Reading a nanobody interface through its mutations

Our target is the tRNA-binding domain of the phenylalanine--tRNA ligase beta subunit from Thermotoga maritima: FNVSGEIITARVIERFDHPASEKLIVCKVDTGKRIYTVITADKTVNEGDYVILALEGATLNNGLKIEPREFKGVISEGMLCSLEELGLEEKSDRVYRFPDPVELGVNVV

Our binder is a nanobody of 115 residues, which starts with this sequence: QLQLVESGGGLVQAGGSMRLSCAASRNIIYMRVGWHRQAPGKQRELVAKIYNTNTDYADSVKGRFTISRDNTKNTVYLQMNSLKVEDTAVYYCAALDSYGLETYWGQGTQVTVSS

Co-folded model of the target and the binder:
């Protein structure tokens, strides 16, 4: 599989409803060095979850290159990845959560 | 802005075959794309979906329907074989943007299966 770039471990430290979309949440995501704002449609993501964050310039398994994106007035600075997007599973369309705490800011690629 | 236009619907006899097309106004290669259908008086239901090379189907159509894509034409297809009267519905193409944040819908195409 062809994932590359800054795809790192992180922790969701805050989540709230997107102000302009019923289907979206906005997360504050801590990489150990910086906190990013990231939008996701996966409402099962909660504060305290340990996740995989793809940042600007990262390339996902299908060739998608991650860029910051404004969605309905909020800028999303990356993407919370599923295992399907990383090419590790076929039917894993939810944001991946580590079962136990992990060191933050560790590249998983 | 993404526009999706379905085509290929119409009247077909039970046991017959039909292919639906969903033409996109721009590249959809990185998107999750699916076909949904809505029979009269029923809720819209997912029929088939494709993401990259991964496909999945509703139990009611497995073995009879095949979703595929032609990336050079920005088009997704639904090949429907062994059609049944209960497959009668309006069929809609839907695409979830590459970040998974917004769903775009086509206007639908009618499929009517007669006995």
């Amino acid at each position: 599989f062809n994932v590359s770039g800054e795809i790192i471990t992180a922790r969701v430290i805050e989540r709230f409803d997107h102000p302009a979309s019923e289907k979206l949440i906005v997360c504050k995501v801590d990489t150990g060095k910086r906190i990013y704002t990231v939008i996701t449609a996966d409402k099962t993501v909660n504060e305290g979850d340990y996740v995989i964050l793809a940042l600007e310039g990262a390339t996902l398994n299908n060739g998608l290159k991650i860029e910051p994106r404004e969605f309905k007035g909020v800028i999303s600075e990356g993407m919370l990845c599923s295992l399907e997007e990383l090419g590790l599973e076929e039917k894993s369309d939810r944001v991946y959560r580590f079962p136990d705490p992990v060191e933050l800011g560790v590249n998983v690629v | 802005q993404l526009q999706l236009v379905e085509s290929g619907g119409g009247l077909v006899q039970a046991g017959g075959s039909m292919r639906l097309s969903c033409a996109a106004s721009r590249n959809i290669i990185y998107m999750r794309v699916g076909w949904h259908r809505q029979a009269p008086g029923k809720q819209r239901e997912l029929v088939a979906k494709i993401y990259n090379t991964n496909t999945d189907y509703a139990d009611s159509v497995k073995g009879r329907f095949t979703i595929s894509r032609d990336n050079t034409k920005n088009t997704v297809y639904l090949q429907m074989n062994s059609l049944k009267v209960e497959d009668t519905a309006v069929y809609y193409c839907a695409a979830l943007d590459s970040y998974g944040l917004e769903t775009y819908w086509g206007q639908g195409t009618q499929v009517t299966v007669s006995s």

Every structure and every effect on binding described here is a computed prediction, not a laboratory measurement. Numbering runs sequentially along each chain and follows no antibody scheme.

The site on the target offers a hydrophobic patch around Leu24, Ile39 and Phe71, a stretch from Asn62 to Arg69 with accessible backbone, and a largely acidic region from Glu84 to Asp93. Of the nanobody's binding loops, CDR3 covers the patch and part of that stretch, while CDR1 and CDR2 reach Asn62 and the acidic region. Each candidate is compared with the current lead, initially the starting design.

Would mutating the binder's tyrosine 99 to asparagine be a gain or a loss for binding? A large predicted loss. In CDR3, Tyr99 rests against the target's Arg69 and hydrogen bonds to the backbone of Glu67. With asparagine, the nanobody cannot be placed reliably. An amide can also form hydrogen bonds, but probably lacks the reach and broad face of the ring.

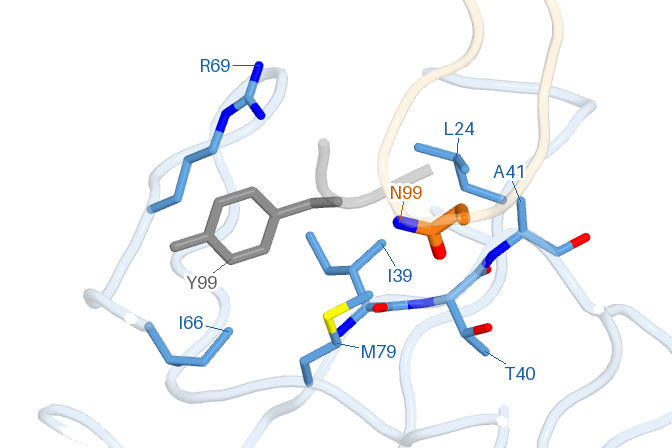
Tyrosine 99 (gray) to asparagine (orange), overlaid on the lead's pose, with target residues including Ile66, Arg69 and Met79 in blue. Throughout, dashed lines are the polar contacts of just the one model drawn; the description keeps to bonds found in a majority of the models.

Should we avoid changing leucine 101 to glycine, also in CDR3? Yes, predicted binding drops sharply. Leu101 sits against the target's Leu24, Ile39, Thr40 and Phe71, and no convincing complex emerges without it. Glycine presumably leaves this patch uncovered and loosens the loop.

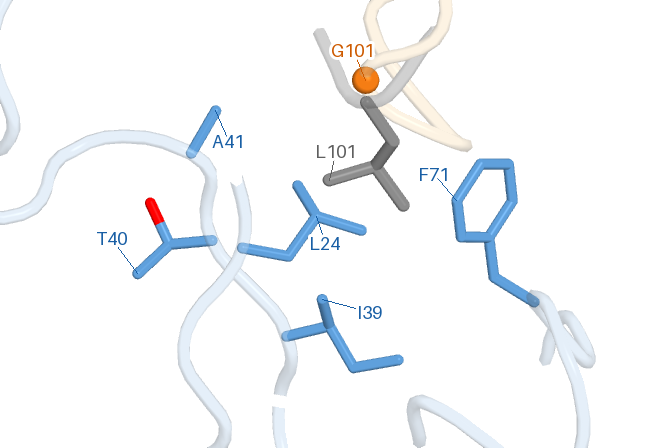
Leucine 101 to glycine, overlaid on the lead's pose near target Leu24, Ile39 and Phe71.

Would you expect asparagine 54 to arginine, in CDR2, to help the binder engage? No, it is predicted to hinder engagement, though less severely than the previous mutations. Asn54 touches the target's Glu90, so a positive charge looks attractive, yet the candidate's placement is uncertain. Arginine's bulk, or the target's neighboring Lys91, may offset the attraction.

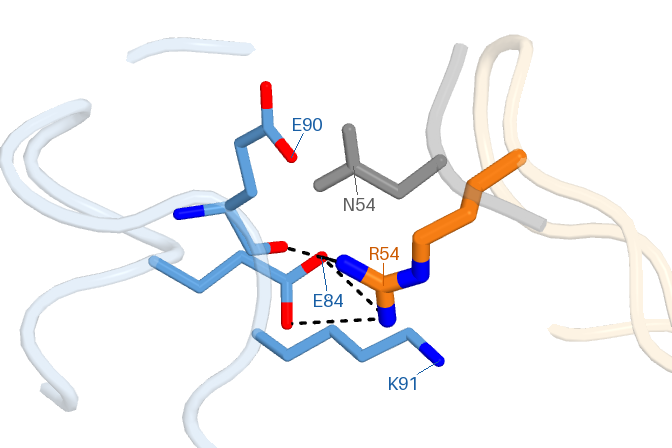
Asparagine 54 to arginine, beside target Glu84, Glu90 and Lys91.

Is a candidate with tyrosine 30 to glutamate expected to keep, gain or lose binding? It is expected to lose a great deal. In CDR1, Tyr30 lies along the target's Asn62, Gly63 and Leu64, while the glutamate version finds no dependable position. A flexible, charged side chain is probably a poor replacement for a flat ring on this uncharged surface.

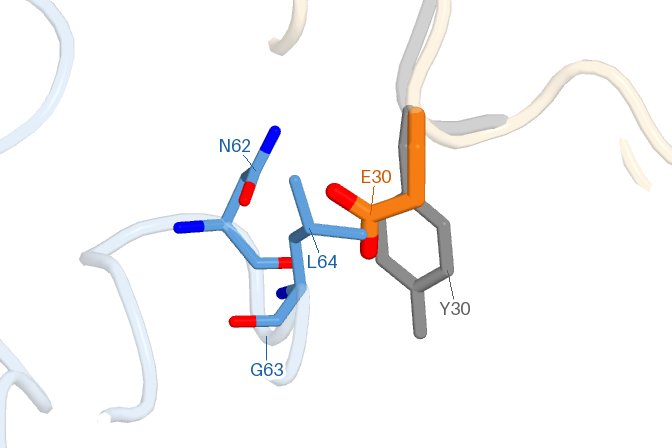
Tyrosine 30 to glutamate, overlaid on the lead's pose near target Asn62, Gly63 and Leu64.

Does tyrosine 99 to leucine undermine what the current lead does well? Yes, badly, according to the prediction. Leucine offers hydrophobic bulk, but no hydroxyl for the target's Glu67 backbone and no aromatic face for Arg69. The modelled arrangement becomes unreliable, suggesting that greasiness alone is insufficient here.

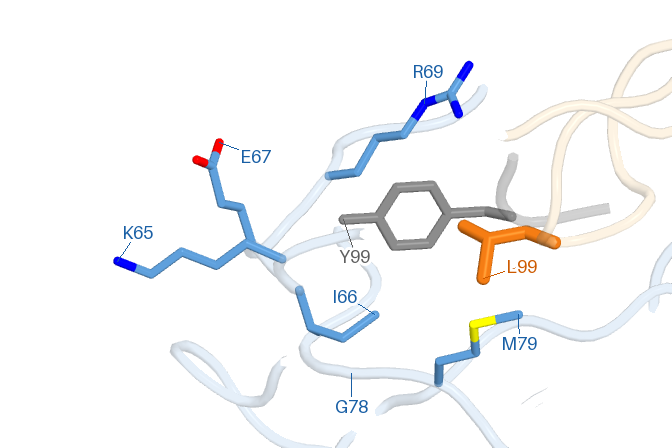
Tyrosine 99 to leucine, overlaid on the lead's pose near target Glu67 and Arg69.

Would glutamate 102 to serine, in CDR3, be a gain or a loss? A heavy loss in computed binding. Glu102 leans on the target's Phe71 without forming a salt bridge, and the serine candidate has no clear placement. Serine may be too short to reach the ring, but that contact hardly explains so large an effect.

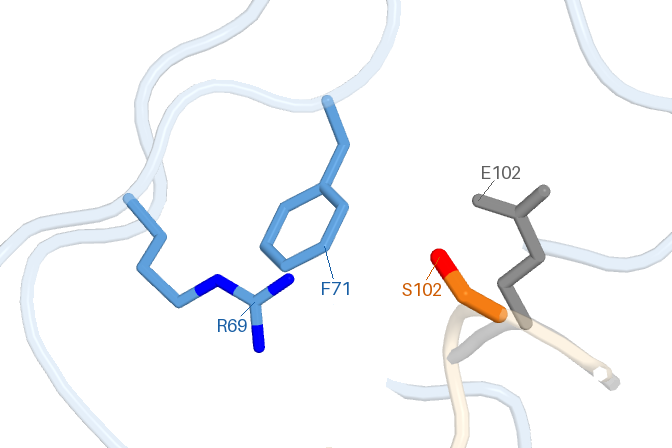
Glutamate 102 to serine, beside target Arg69 and Phe71.

Should tyrosine 99 to lysine be avoided? Yes, modelled binding falls steeply, and no trustworthy pose remains. Where the binder had a ring against the target's Arg69, it would now bring a positive charge, plausibly trading good packing for repulsion.

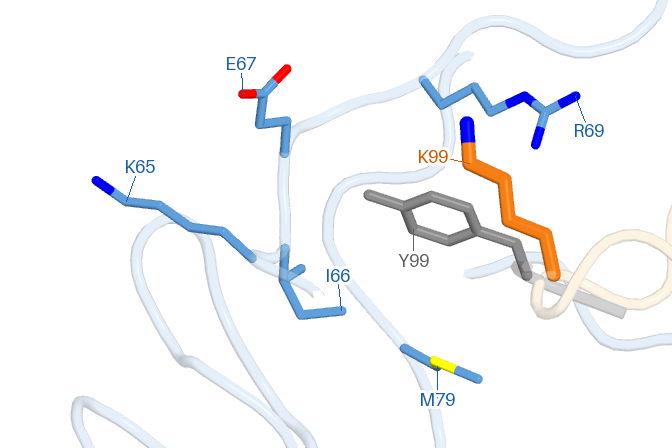
Tyrosine 99 to lysine, overlaid on the lead's pose near target Lys65, Glu67 and Arg69.

Would you expect serine 98 to tryptophan to help? No, the prediction is that it greatly hinders engagement. Little Ser98 in CDR3 touches the target's Leu64. A large ring might seem a better partner for leucine, but the complex is no longer well defined, perhaps because there is too little room.

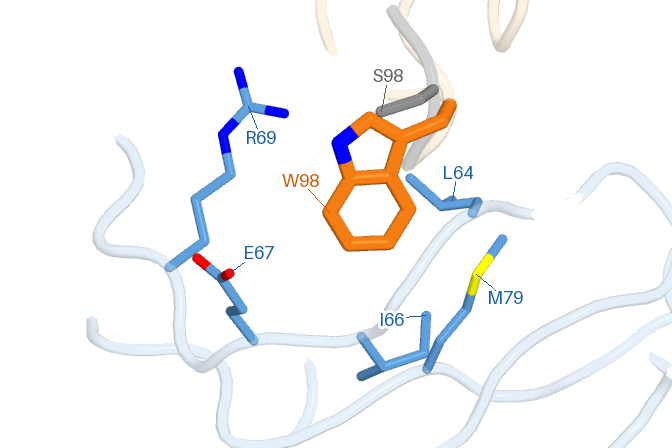
Serine 98 to tryptophan, overlaid on the lead's pose near target Leu64 and Ile66.

With lysine 49 to tyrosine, is the nanobody likely to keep, gain or lose binding? It is predicted to lose heavily. Lys49 in CDR2 forms a salt bridge with the target's Asp93. Neutral tyrosine cannot replace that pairing and yields no secure placement, which suggests that the charge matters.

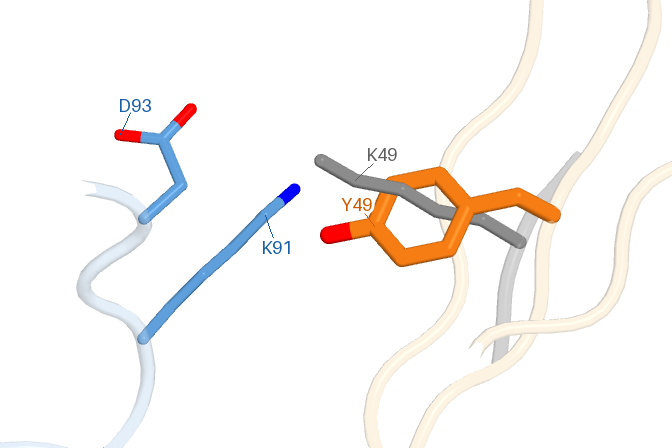
Lysine 49 to tyrosine, beside target Lys91 and Asp93.

Does leucine 101 to lysine undermine the current lead? Yes, predicted binding is far worse. Leucine's fit against the target's Leu24, Ile39 and Phe71 gives way to an uncertain pose. Lysine has a long carbon chain, but burying its charged tip among nonpolar groups is probably costly.

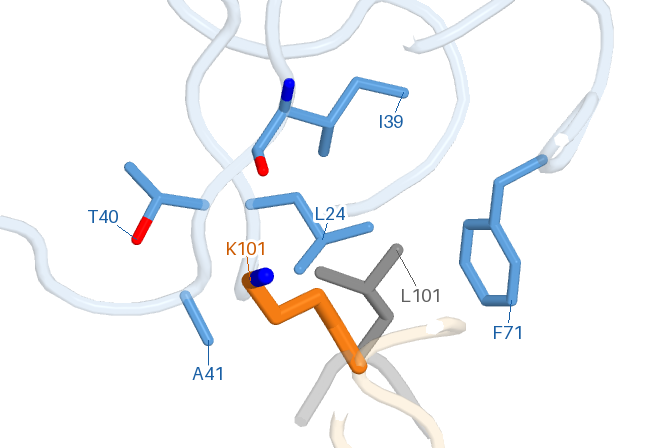
Leucine 101 to lysine, overlaid on the lead's pose near target Leu24, Ile39 and Phe71.

Would tyrosine 51 to arginine, in CDR2, be a gain or a loss? A large computed loss. Tyr51 hydrogen bonds to the target's Asn62 and lies against Glu84 and Glu85. Despite those acids, arginine produces no credible complex. The binder's Arg32 already pairs with them, so another arginine may crowd it while sacrificing the ring's fit.

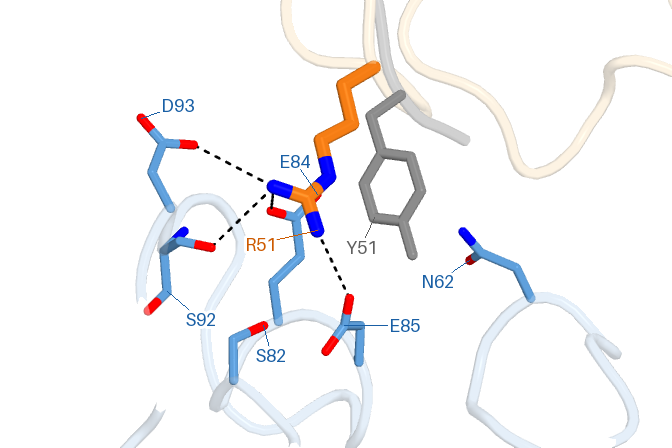
Tyrosine 51 to arginine, beside target Asn62, Glu84 and Glu85.

Should we steer clear of tyrosine 99 to arginine? Yes, expected binding is much poorer. Arginine has a flat end that can stack, yet no reliable pose recovers tyrosine's contacts with the target's Glu67 and Arg69. Flatness apparently does not suffice when it comes with flexibility and positive charge.

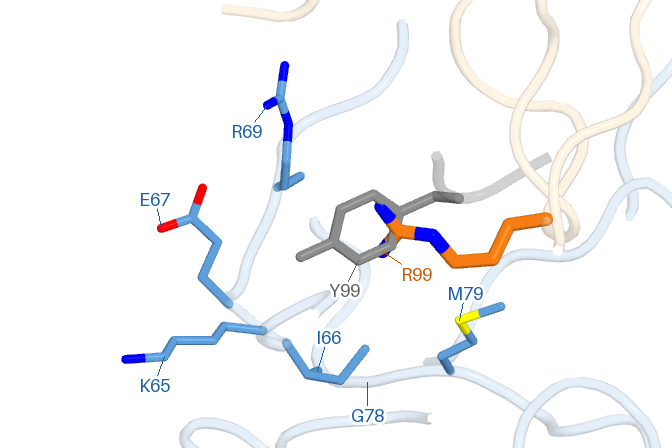
Tyrosine 99 to arginine, beside target Glu67, Arg69 and Met79.

Would you expect tyrosine 99 to proline to help the binder engage? No, it is predicted to be a major hindrance, leaving the binding geometry unresolved. Proline's ring folds back onto its own backbone, so it is unlikely to reach the target's Glu67 or cover Arg69 as tyrosine does. It may also distort CDR3.

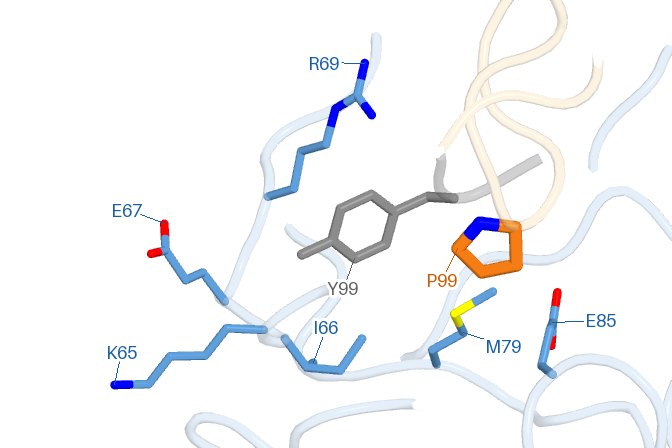
Tyrosine 99 to proline, overlaid on the lead's pose near target Glu67 and Arg69.

Is tyrosine 30 to histidine expected to keep, gain or lose binding? It is expected to gain, and this candidate becomes the current lead. Like tyrosine, His30 lies along the target's Asn62, Gly63 and Leu64. It also hydrogen bonds to the backbone of Asn62 and Leu64, while its own backbone bonds to Asn62. A smaller ring with polar nitrogens seems well suited to exposed backbone.

Elsewhere, the binder's Ile29 and Asn52 now touch the target's Phe1, and its Arg32 meets the target's Asp93, although its Tyr51 loses the hydrogen bond to Asn62. These adjustments may contribute to the net effect.

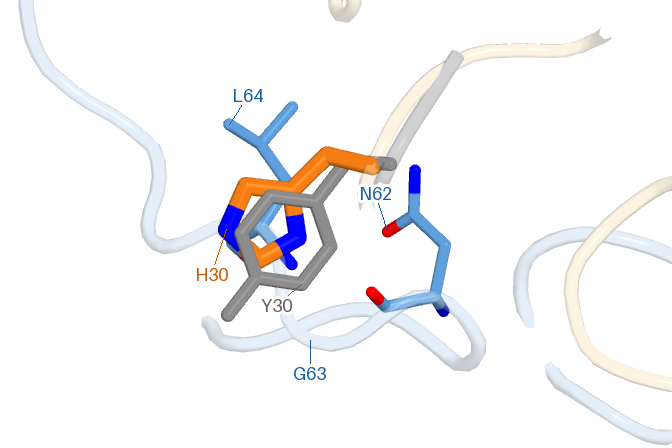
Tyrosine 30 to histidine, beside target Asn62, Gly63 and Leu64.

With His30 carried forward, does arginine 32 to histidine undermine the current lead? Yes, severely, in the prediction. Arg32 in CDR1 forms salt bridges with the target's Glu84 and Glu85 and touches Asp93. Histidine is shorter and mostly neutral, so losing those pairings probably explains why the candidate has no settled position.

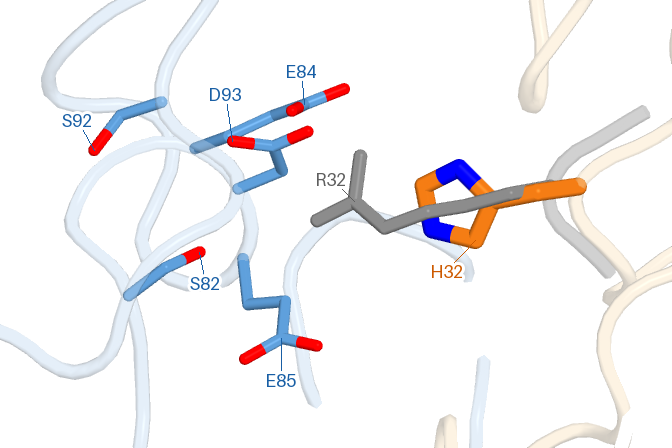
Arginine 32 to histidine, beside target Glu84, Glu85 and Asp93.

Would tyrosine 99 to glutamate be a gain or a loss? A large predicted loss. In the current lead, Tyr99 contacts the target's Leu64 as well as Arg69 and the Glu67 backbone. Glutamate could in principle pair with Arg69, but no persuasive complex appears. Since either charge fares poorly, the likelier requirement is tyrosine's combination of ring and hydroxyl.

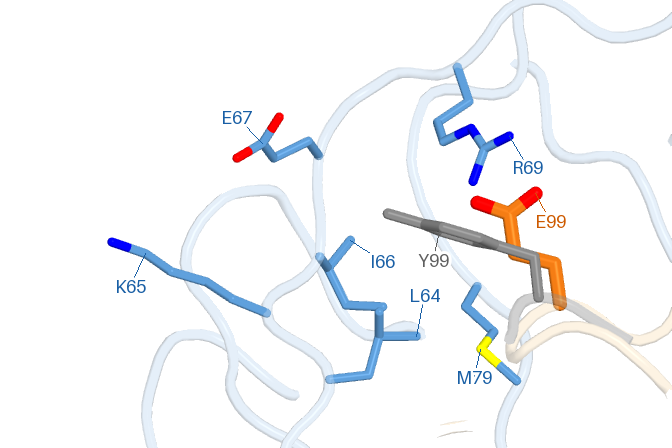
Tyrosine 99 to glutamate, overlaid on the lead's pose near target Leu64, Glu67 and Arg69.

Should leucine 101 to phenylalanine be avoided? No, it boosts predicted binding, and it joins His30 in the current lead. Phe101 keeps the contacts with the target's Leu24, Ile39 and Phe71, gives up Thr40 and reaches Arg69. A broader nonpolar side chain plausibly fills the patch better. Meanwhile, the binder's Tyr99 gains contact with the target's Met79, and His30 trades a hydrogen bond to the target's backbone at Asn62 for one at Gly63.

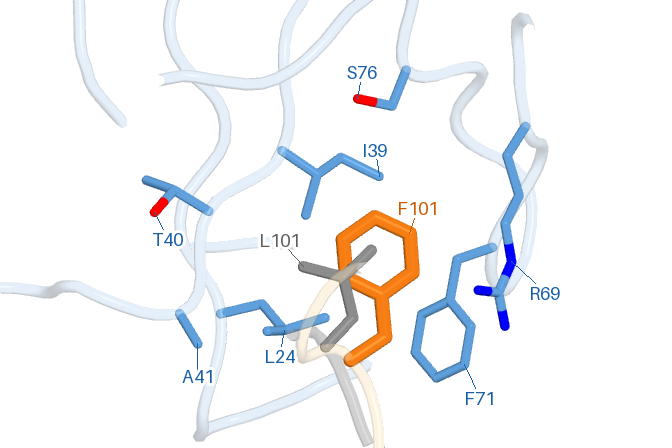
Leucine 101 to phenylalanine, beside target Leu24, Ile39, Arg69 and Phe71.

Would you expect histidine 30 to leucine to help? No, modelled engagement is far worse, so histidine stays. His30 both covers the target's Asn62 to Leu64 and hydrogen bonds to the Gly63 backbone, whereas leucine leaves the pose in doubt. With neither a flat ring nor polar side-chain atoms, it probably cannot match that fit.

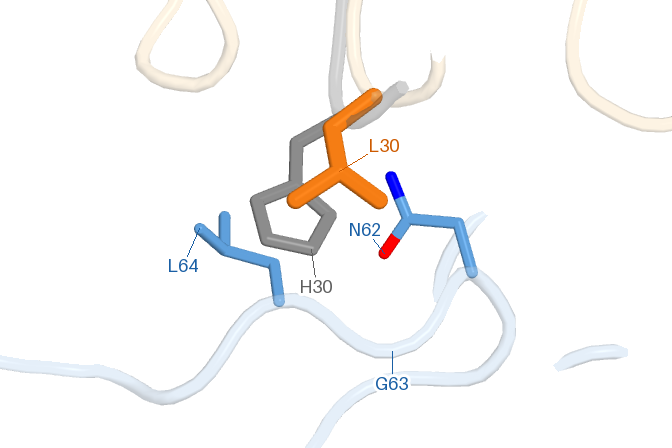
Histidine 30 to leucine, beside target Asn62, Gly63 and Leu64.

The best design overall therefore carries tyrosine 30 to histidine and leucine 101 to phenylalanine. It is predicted to bind far better than the start, though confidence in its modelled interface is only moderate.

Its sequence is: QLQLVESGGGLVQAGGSMRLSCAASRNIIHMRVGWHRQAPGKQRELVAKIYNTNTDYADSVKGRFTISRDNTKNTVYLQMNSLKVEDTAVYYCAALDSYGFETYWGQGTQVTVSS

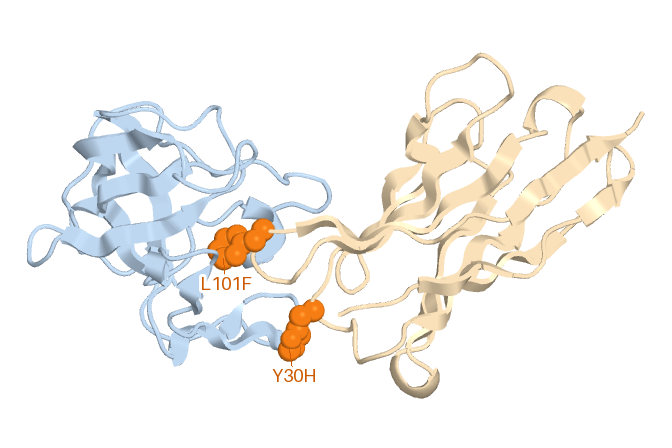
The whole final complex, with the target pale blue, the binder pale orange and the mutated side chains His30 and Phe101 as orange spheres.

So what does this target want from a binder? The predictions favor rings matched to their surroundings. At binder position 101, that means a large nonpolar ring against the target's Leu24, Ile39 and Phe71. At position 30, it means a compact polar ring that can hydrogen bond along the backbone around the target's Gly63. At position 99, tyrosine beats every replacement tried against the target's Glu67 and Arg69, although no other aromatic residue is among them.

Facing the acidic region, the predictions favor keeping the binder's positive Arg32 for the target's Glu84 and Glu85, and its Lys49 for Asp93, with Tyr51 packed alongside. They also favor retaining the binder's Asn54, small Ser98 and Glu102, though each position in this group is judged from a single substitution.

They disfavor glycine or lysine at 101, glutamate or leucine at 30, great bulk at 98, and the removal of existing salt bridges. Nor do they reward adding a charge merely because its opposite lies nearby, as positions 51, 54 and 99 show. On this surface, a side chain appears to need a suitable shape before its charge can help.